Q: The target is a DUF1425 domain-containing protein from Candidatus Accumulibacter.

Target sequence: MIVLSTLSVAAPASGLISSKVELTTSDDNVQVTDLRAVQSDRLLRVQAELTNFSPYNQQVYYRFRWLDKNGFTVWDDEPWKPMIVYGSQRQIINVSPPSLFATDFRLVLHSSRR

Starting minibinder sequence: MRMSRLQREYYRNFRRFFRRYMRKLRRKLRRSGRSGGRRGRSRREYREEGEYFEEWFREQMEEFLRAA

Here is the predicted structure of the unmutated complex.
């Protein structure tokens, strides 16, 4: 009965991933499969893992929305960064916000069809 | 090896982003000095933000050029 730890262990990365990812397409080939954030002193650091579940290379565009302690967007127009996620491979994104006011984020992801 | 069209577009857009945001910070800095931190952010905080943003931008460009 004391082994509730296996059942009480939430799937926090998966549940939190969907709340932090904004998709602009319905393409499911490239998904965010891990998302970690650490706030150390005044600096937020974010690591995201993108996985391409198809055998075909996928052109992806991503950007981050950075939020302050009150939930307001700190920047409106961070440019889209292009990236290719090769078929059946993973890609790691490491970023820090452009602002010391940022304490939270949303990963905005766009991928072309196929 | 040449930069792709997408990489050139990104580089150009990033430089535009830098200029727009620096202009915005300059406006905020001017207003915070006059209004005494109306939004709860001081003149010092906006100055620190600007210094951090410039360094951050340099790091992004160095990474981009290293990858190109």
């Amino acid at each position: 009965m004391i082994v509730l730890s296996t059942l009480s262990v939430a799937a926090p990365a998966s549940g939190l991933i969907s709340s932090k990812v904004e998709l602009t397409t319905s393409d499911d080939n490239v998904q965010v499969t891990d998302l970690r954030a650490v706030q150390s002193d005044r600096l937020l650091r974010v690591q995201a893992e993108l996985t391409n579940f198809s055998p075909y290379n996928q052109q992806v565009y991503y950007r981050f929305r950075w939020l302050d302690k009150n939930g307001f967007t700190v920047w409106d127009d961070e440019p889209w960064k292009p990236m290719i996620v090769y078929g059946s491979q993973r890609q790691i994104i490491n970023v820090s916000p452009p602002s010391l006011f940022a304490t939270d984020f949303r990963l905005v992801l766009h991928s072309s069809r196929r | 090896m040449r930069m792709s069209r997408l990489q050139r577009e990104y580089y150009r857009n990033f430089r535009r982003f830098f200029r727009r945001y620096m202009r915005k910070l300059r406006r905020k800095l001017r207003r915070s000095g006059r209004s005494g931190g109306r939004r709860g952010r001081s003149r010092r905080e906006y100055r620190e933000e600007g210094e951090y943003f410039e360094e951050w931008f340099r790091e992004q460009m160095e990474e981009f050029l290293r990858a190109a």

A: All structures and binding changes discussed here are computed predictions, with no laboratory measurement behind them.

Q: What does E62G do to the binder?

A: Predicted binding is essentially unchanged. Neither Glu62, in the binder's second helix, nor its replacement has a lasting contact with the target, which probably explains the indifference. The starting design remains the template, the best design so far and the one each variant is built on.

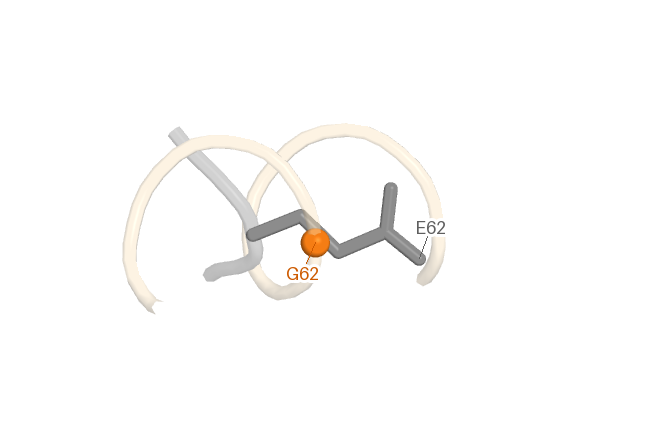
E62G is shown with no target residue near enough to draw; close-ups use gray for the old side chain, orange for the new and blue for target residues. Dashes in these pictures mark polar contacts in a single prediction; the text counts only contacts that most of the models share.

Q: And E49F, in the same helix?

A: This variant is expected to be a much weaker binder. Glu49 hydrogen bonds to the target's Ser99 and Leu100 backbone while resting against Ser99 and Phe101. Phenylalanine cannot form those bonds, a plausible cause, but the variant has no reliable modelled placement from which to read new contacts.

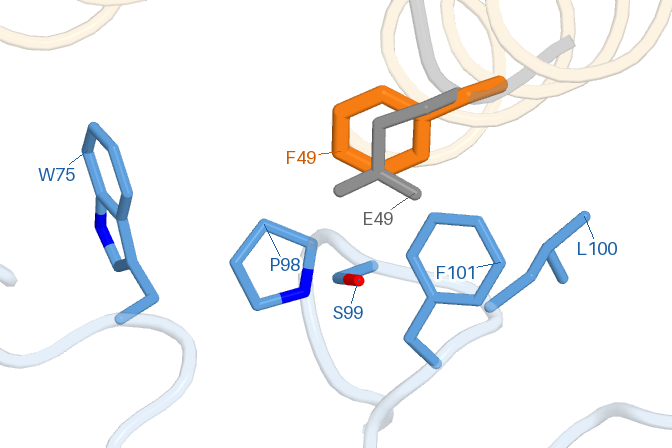
E49F is shown with target Trp75 and Pro98 through Phe101.

Q: What about N13F/Y46I?

A: The pair is predicted to be severely damaging. In the template, Asn13 of the first helix touches target Pro79, and Tyr46 of the second meets target Phe101. The variant's position on the target is too uncertain to interpret, and neither substitution can be singled out.

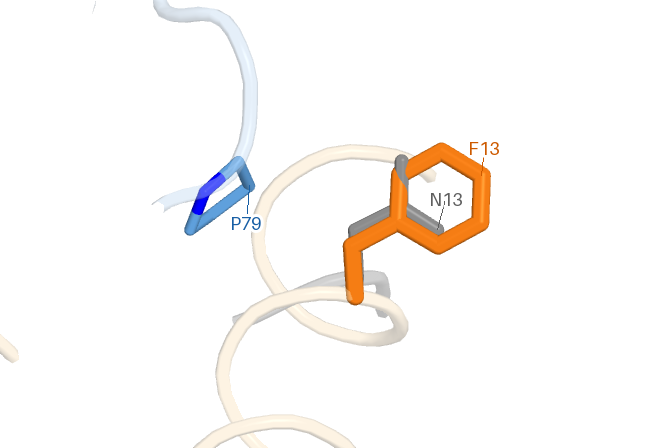
N13F is shown with target Pro79.

Q: How does F17K/R41N fare?

A: Predicted binding is weaker. Phe17, in the first helix, lies across target Trp75, Asp77, Glu78 and Pro79. Lysine keeps Asp77 and Pro79 and forms a salt bridge with the aspartate. In the binder's loop, Asn41 gives up Arg41's salt bridge to target Asp68 and its contact with Phe101. Binder Phe14 also gains Trp75, while Asn13 leaves Pro79. The new charge pair may not repay the losses, though the two substitutions' effects cannot be separated.

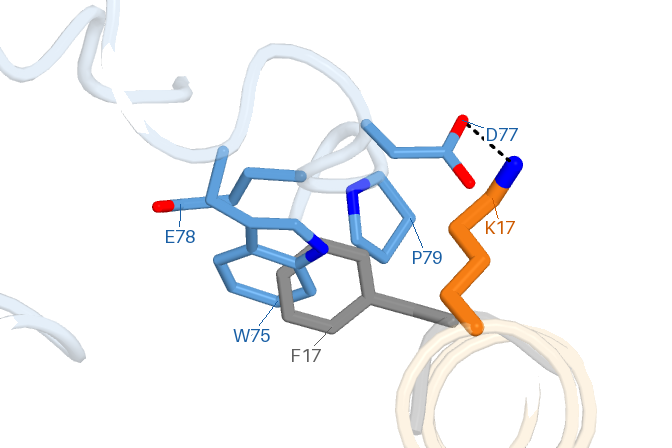
F17K is shown with target Trp75, Asp77, Glu78 and Pro79.

Q: What happens with Y52R?

A: It is predicted to impair binding. From the second helix, Tyr52 nestles against target Leu43, Pro98, Ser99 and Leu100 and hydrogen bonds to the Pro97 backbone. Arginine preserves that bond and both leucine contacts but loses Pro98 and Ser99. A broad ring seems to fill this largely nonpolar site better, even though the variant adds a salt bridge from binder Glu63 to target Lys81.

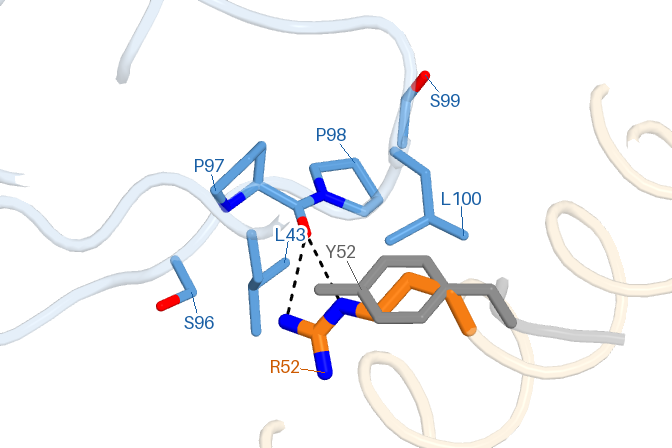
Y52R is shown with target Leu43 and Ser96 through Leu100.

Q: What is the effect of F17A?

A: The variant is expected to be a stronger binder, and it becomes the template. Alanine still touches target Trp75 and Asp77 but no longer reaches Glu78 or Pro79. Meanwhile, binder Phe14 and Trp56 both gain contact with Trp75. Removing the bulky ring may let both helices settle around that tryptophan.

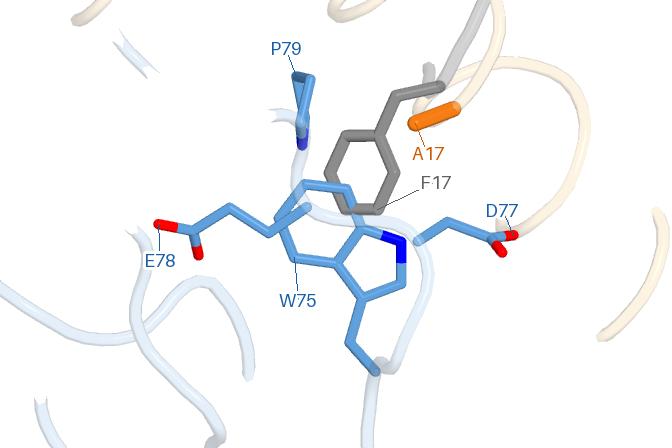
F17A is shown with target Trp75, Asp77, Glu78 and Pro79.

Q: And E45I, in the second helix?

A: Predicted binding is far weaker. Isoleucine touches target Phe101 just as Glu45 does, but binder Arg41 loses both Phe101 and its salt bridge to target Asp68. The glutamate may help position that loop arginine, a job a branched, nonpolar side chain would do poorly.

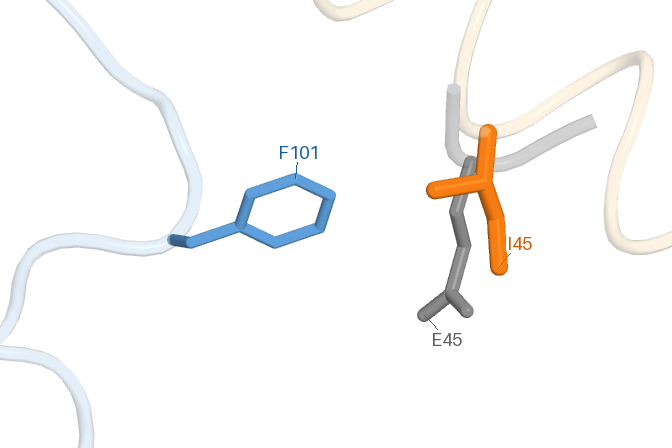
E45I is shown with target Phe101.

Q: What does Y52T do?

A: It is predicted to be highly damaging. Of the tyrosine's target partners, threonine retains only Leu100, and the bond to the Pro97 backbone disappears. Elsewhere, binder Ala17, Arg41 and Tyr46 part from target Trp75, Asp68 and Phe101, respectively. Threonine is probably too short to anchor the helix here.

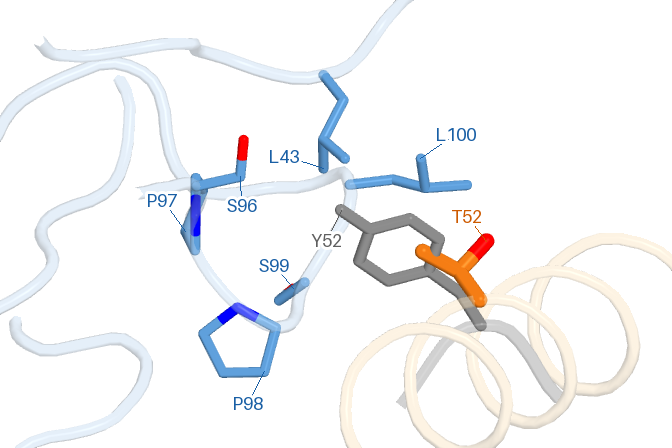
Y52T is shown with target Leu43 and Ser96 through Leu100.

Q: How about Y21F, in the first helix?

A: This variant is expected to be a weaker binder. Either ring rests on target Trp75, yet with phenylalanine, binder Ala17 loses Trp75, Arg41 loses target Asp68 and Tyr46 loses target Phe101. The hydroxyl appears to matter, although it makes no evident hydrogen bond to the target that would explain why.

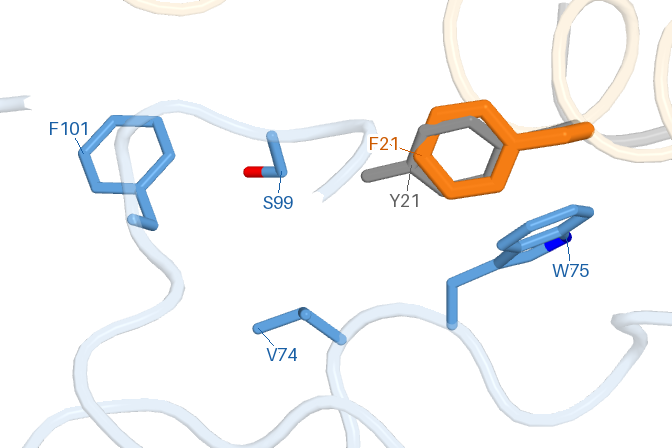
Y21F is shown with target Val74, Trp75, Ser99 and Phe101.

Q: And L6W, near the start of that helix?

A: It is predicted to be tolerated, with no real gain, so the template stays. Tryptophan touches target Pro82, as leucine does, while binder Tyr10 slips off Pro82 and Ala17 off target Trp75. The larger ring finds no additional partner.

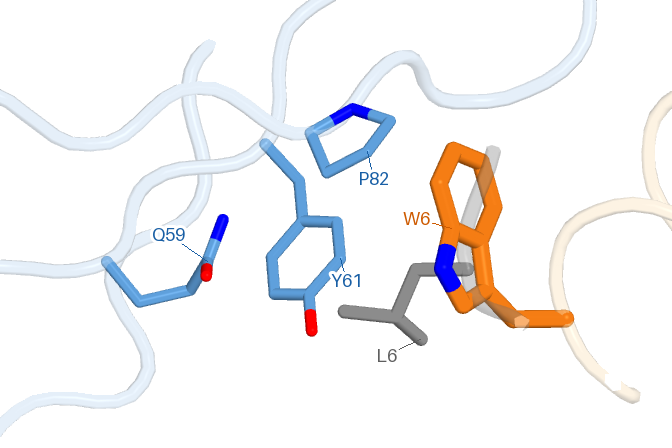
L6W is shown with target Gln59, Tyr61 and Pro82.

Q: What if Y21F and E45I are combined?

A: Y21F/E45I is predicted to impair binding greatly. Binder Phe21 keeps target Trp75 and Ile45 keeps target Phe101, but Ala17 leaves Trp75, and Arg41 detaches from both Asp68 and Phe101. These losses echo the single substitutions, and neither makes up for the other.

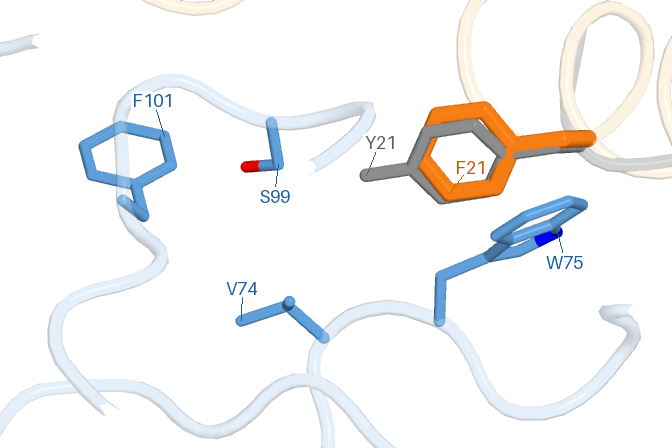
Y21F is shown with target Val74, Trp75, Ser99 and Phe101.

Q: What comes of A17Q/E49K?

A: Predicted binding is weaker. Binder Gln17 keeps target Asp77 but loses Trp75. Lys49 still touches target Phe101, without the glutamate's hydrogen bonds to Ser99 and Leu100. Binder Arg41 and Tyr46 also leave Phe101, and the salt bridge to target Asp68 breaks. Either substitution could contribute, though the lost bonds fit the idea that position 49 needs an acceptor.

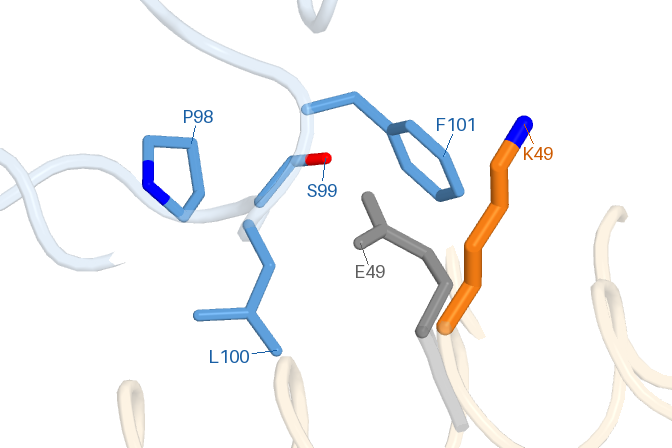
E49K is shown with target Pro98, Ser99, Leu100 and Phe101.

Q: How does L6A fare?

A: It is predicted to be advantageous and is carried into the template. Alanine keeps leucine's contact with target Pro82, so the contacts do not explain the gain. Since tryptophan is tolerated here too, simple crowding is an unconvincing explanation.

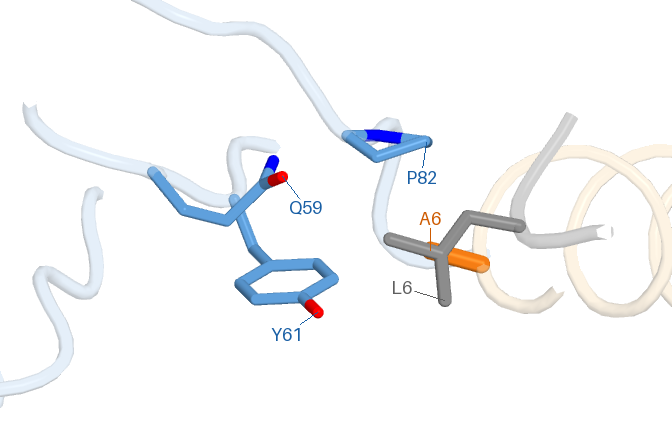
L6A is shown with target Gln59, Tyr61 and Pro82.

Q: What about F53L, in the second helix?

A: This variant is expected to be a far weaker binder. Phe53 spans target Trp75 and Pro98, whereas leucine reaches only Pro98. Binder Tyr21 picks up Pro98, but Arg39 in the binder's loop loses a salt bridge to target Asp68 and a contact with Phe72. In this setting, the smaller side chain may leave the helices poorly fitted around Trp75.

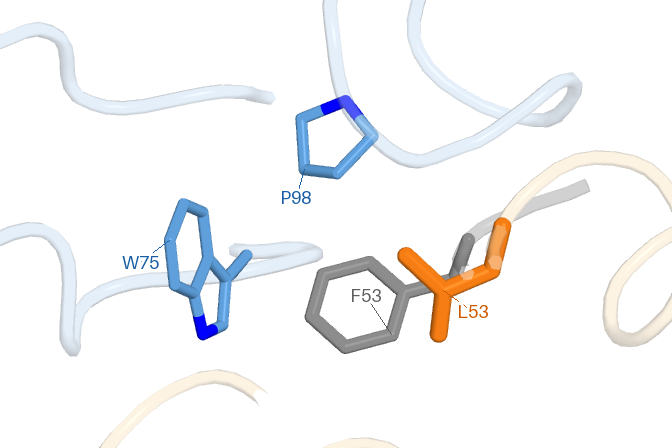
F53L is shown with target Trp75 and Pro98.

Q: And N13E?

A: Predicted binding is about the same, and the template keeps Asn13. Both side chains touch target Pro79, a contact that seems indifferent to the added charge.

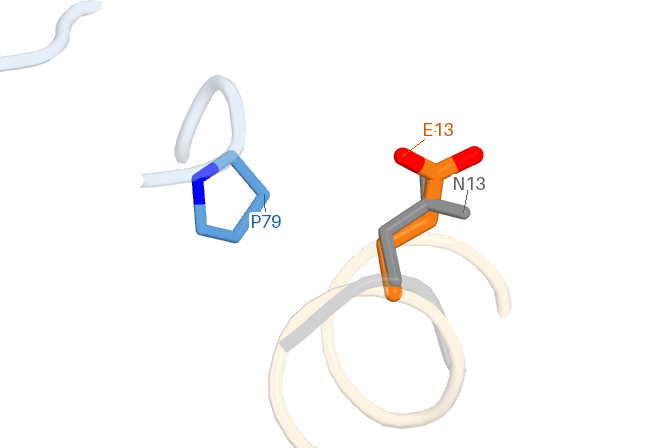
N13E is shown with target Pro79.

Q: What does F14L/F53L do?

A: The pair is predicted to improve binding, and both substitutions enter the template. In the first helix, Leu14 maintains Phe14's contacts with target Trp75 and Pro79, and binder Gln7 gains target Pro82. Leu53 again reaches only target Pro98, and Arg39 again loses Asp68 and Phe72, so those losses alone cannot explain the predicted harm from F53L. Adding F14L reverses the outcome, perhaps because two leucines fit together better near Trp75. What F14L does on its own is unknown.

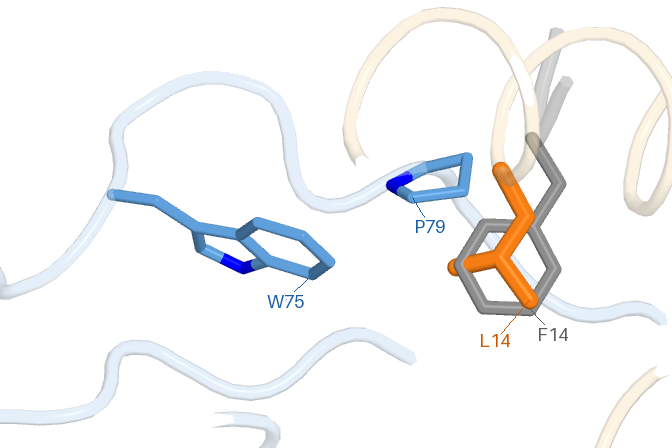
F14L is shown with target Trp75 and Pro79.

Q: How does N13E behave on this template?

A: It is again predicted to be neutral and is not kept. Glutamate rests on target Pro79 as asparagine does, with no new partner for its charge.

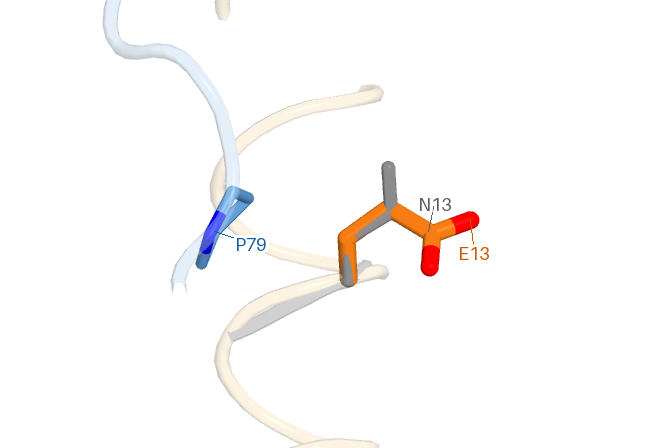
N13E is shown with target Pro79.

Q: Which design is best overall?

A: The one carrying L6A/F14L/F17A/F53L. Its predicted binding is far stronger than the starting design's, and its interface is modelled with confidence.

Its sequence is: MRMSRAQREYYRNLRRAFRRYMRKLRRKLRRSGRSGGRRGRSRREYREEGEYLEEWFREQMEEFLRAA

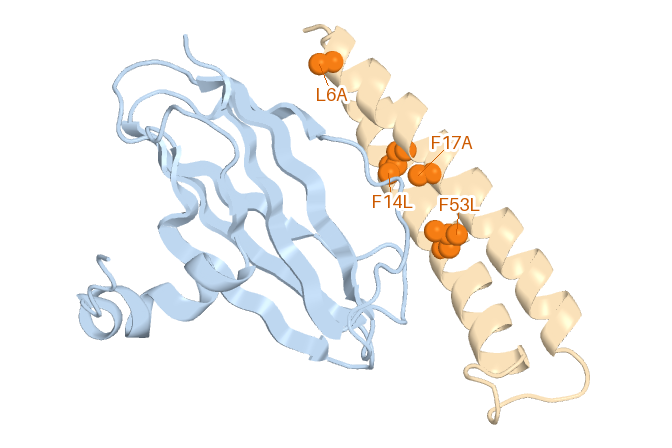
The final complex is shown with the target in pale blue, the binder in pale orange and side chains that differ from the start as orange spheres.

Q: What does this target want from a binder?

A: The predictions favor a second helix that grips the target's loop from Ser96 to Phe101 with both packing and hydrogen bonds. Binder Tyr52 supplies a broad ring and a bond to the Pro97 backbone, and Glu49 supplies acceptors for Ser99 and Leu100. Trp56, which is never varied, touches Trp75 and bonds to the Ser96 and Pro97 backbone. Glu45 and Tyr46 sit against Phe101, with Glu45 apparently supporting Arg41's salt bridge to target Asp68. Binder Arg20, Glu48 and Glu63 pair with target Asp77, Arg42 and Lys81, respectively.

Around target Trp75, the predictions favor fit over bulk: alanine at binder position 17, tyrosine at 21, and leucines at 14 and 53 together. Binder Tyr10 covers target Pro79 through Pro82, and alanine is preferred at position 6. Positions 13 and 62 accept glutamate and glycine, respectively, without predicted benefit.

The changes to avoid are shortening Tyr52 or swapping it for arginine, placing nonpolar side chains at 45 or 49, removing Tyr21's hydroxyl, and introducing Leu53 while Phe14 remains.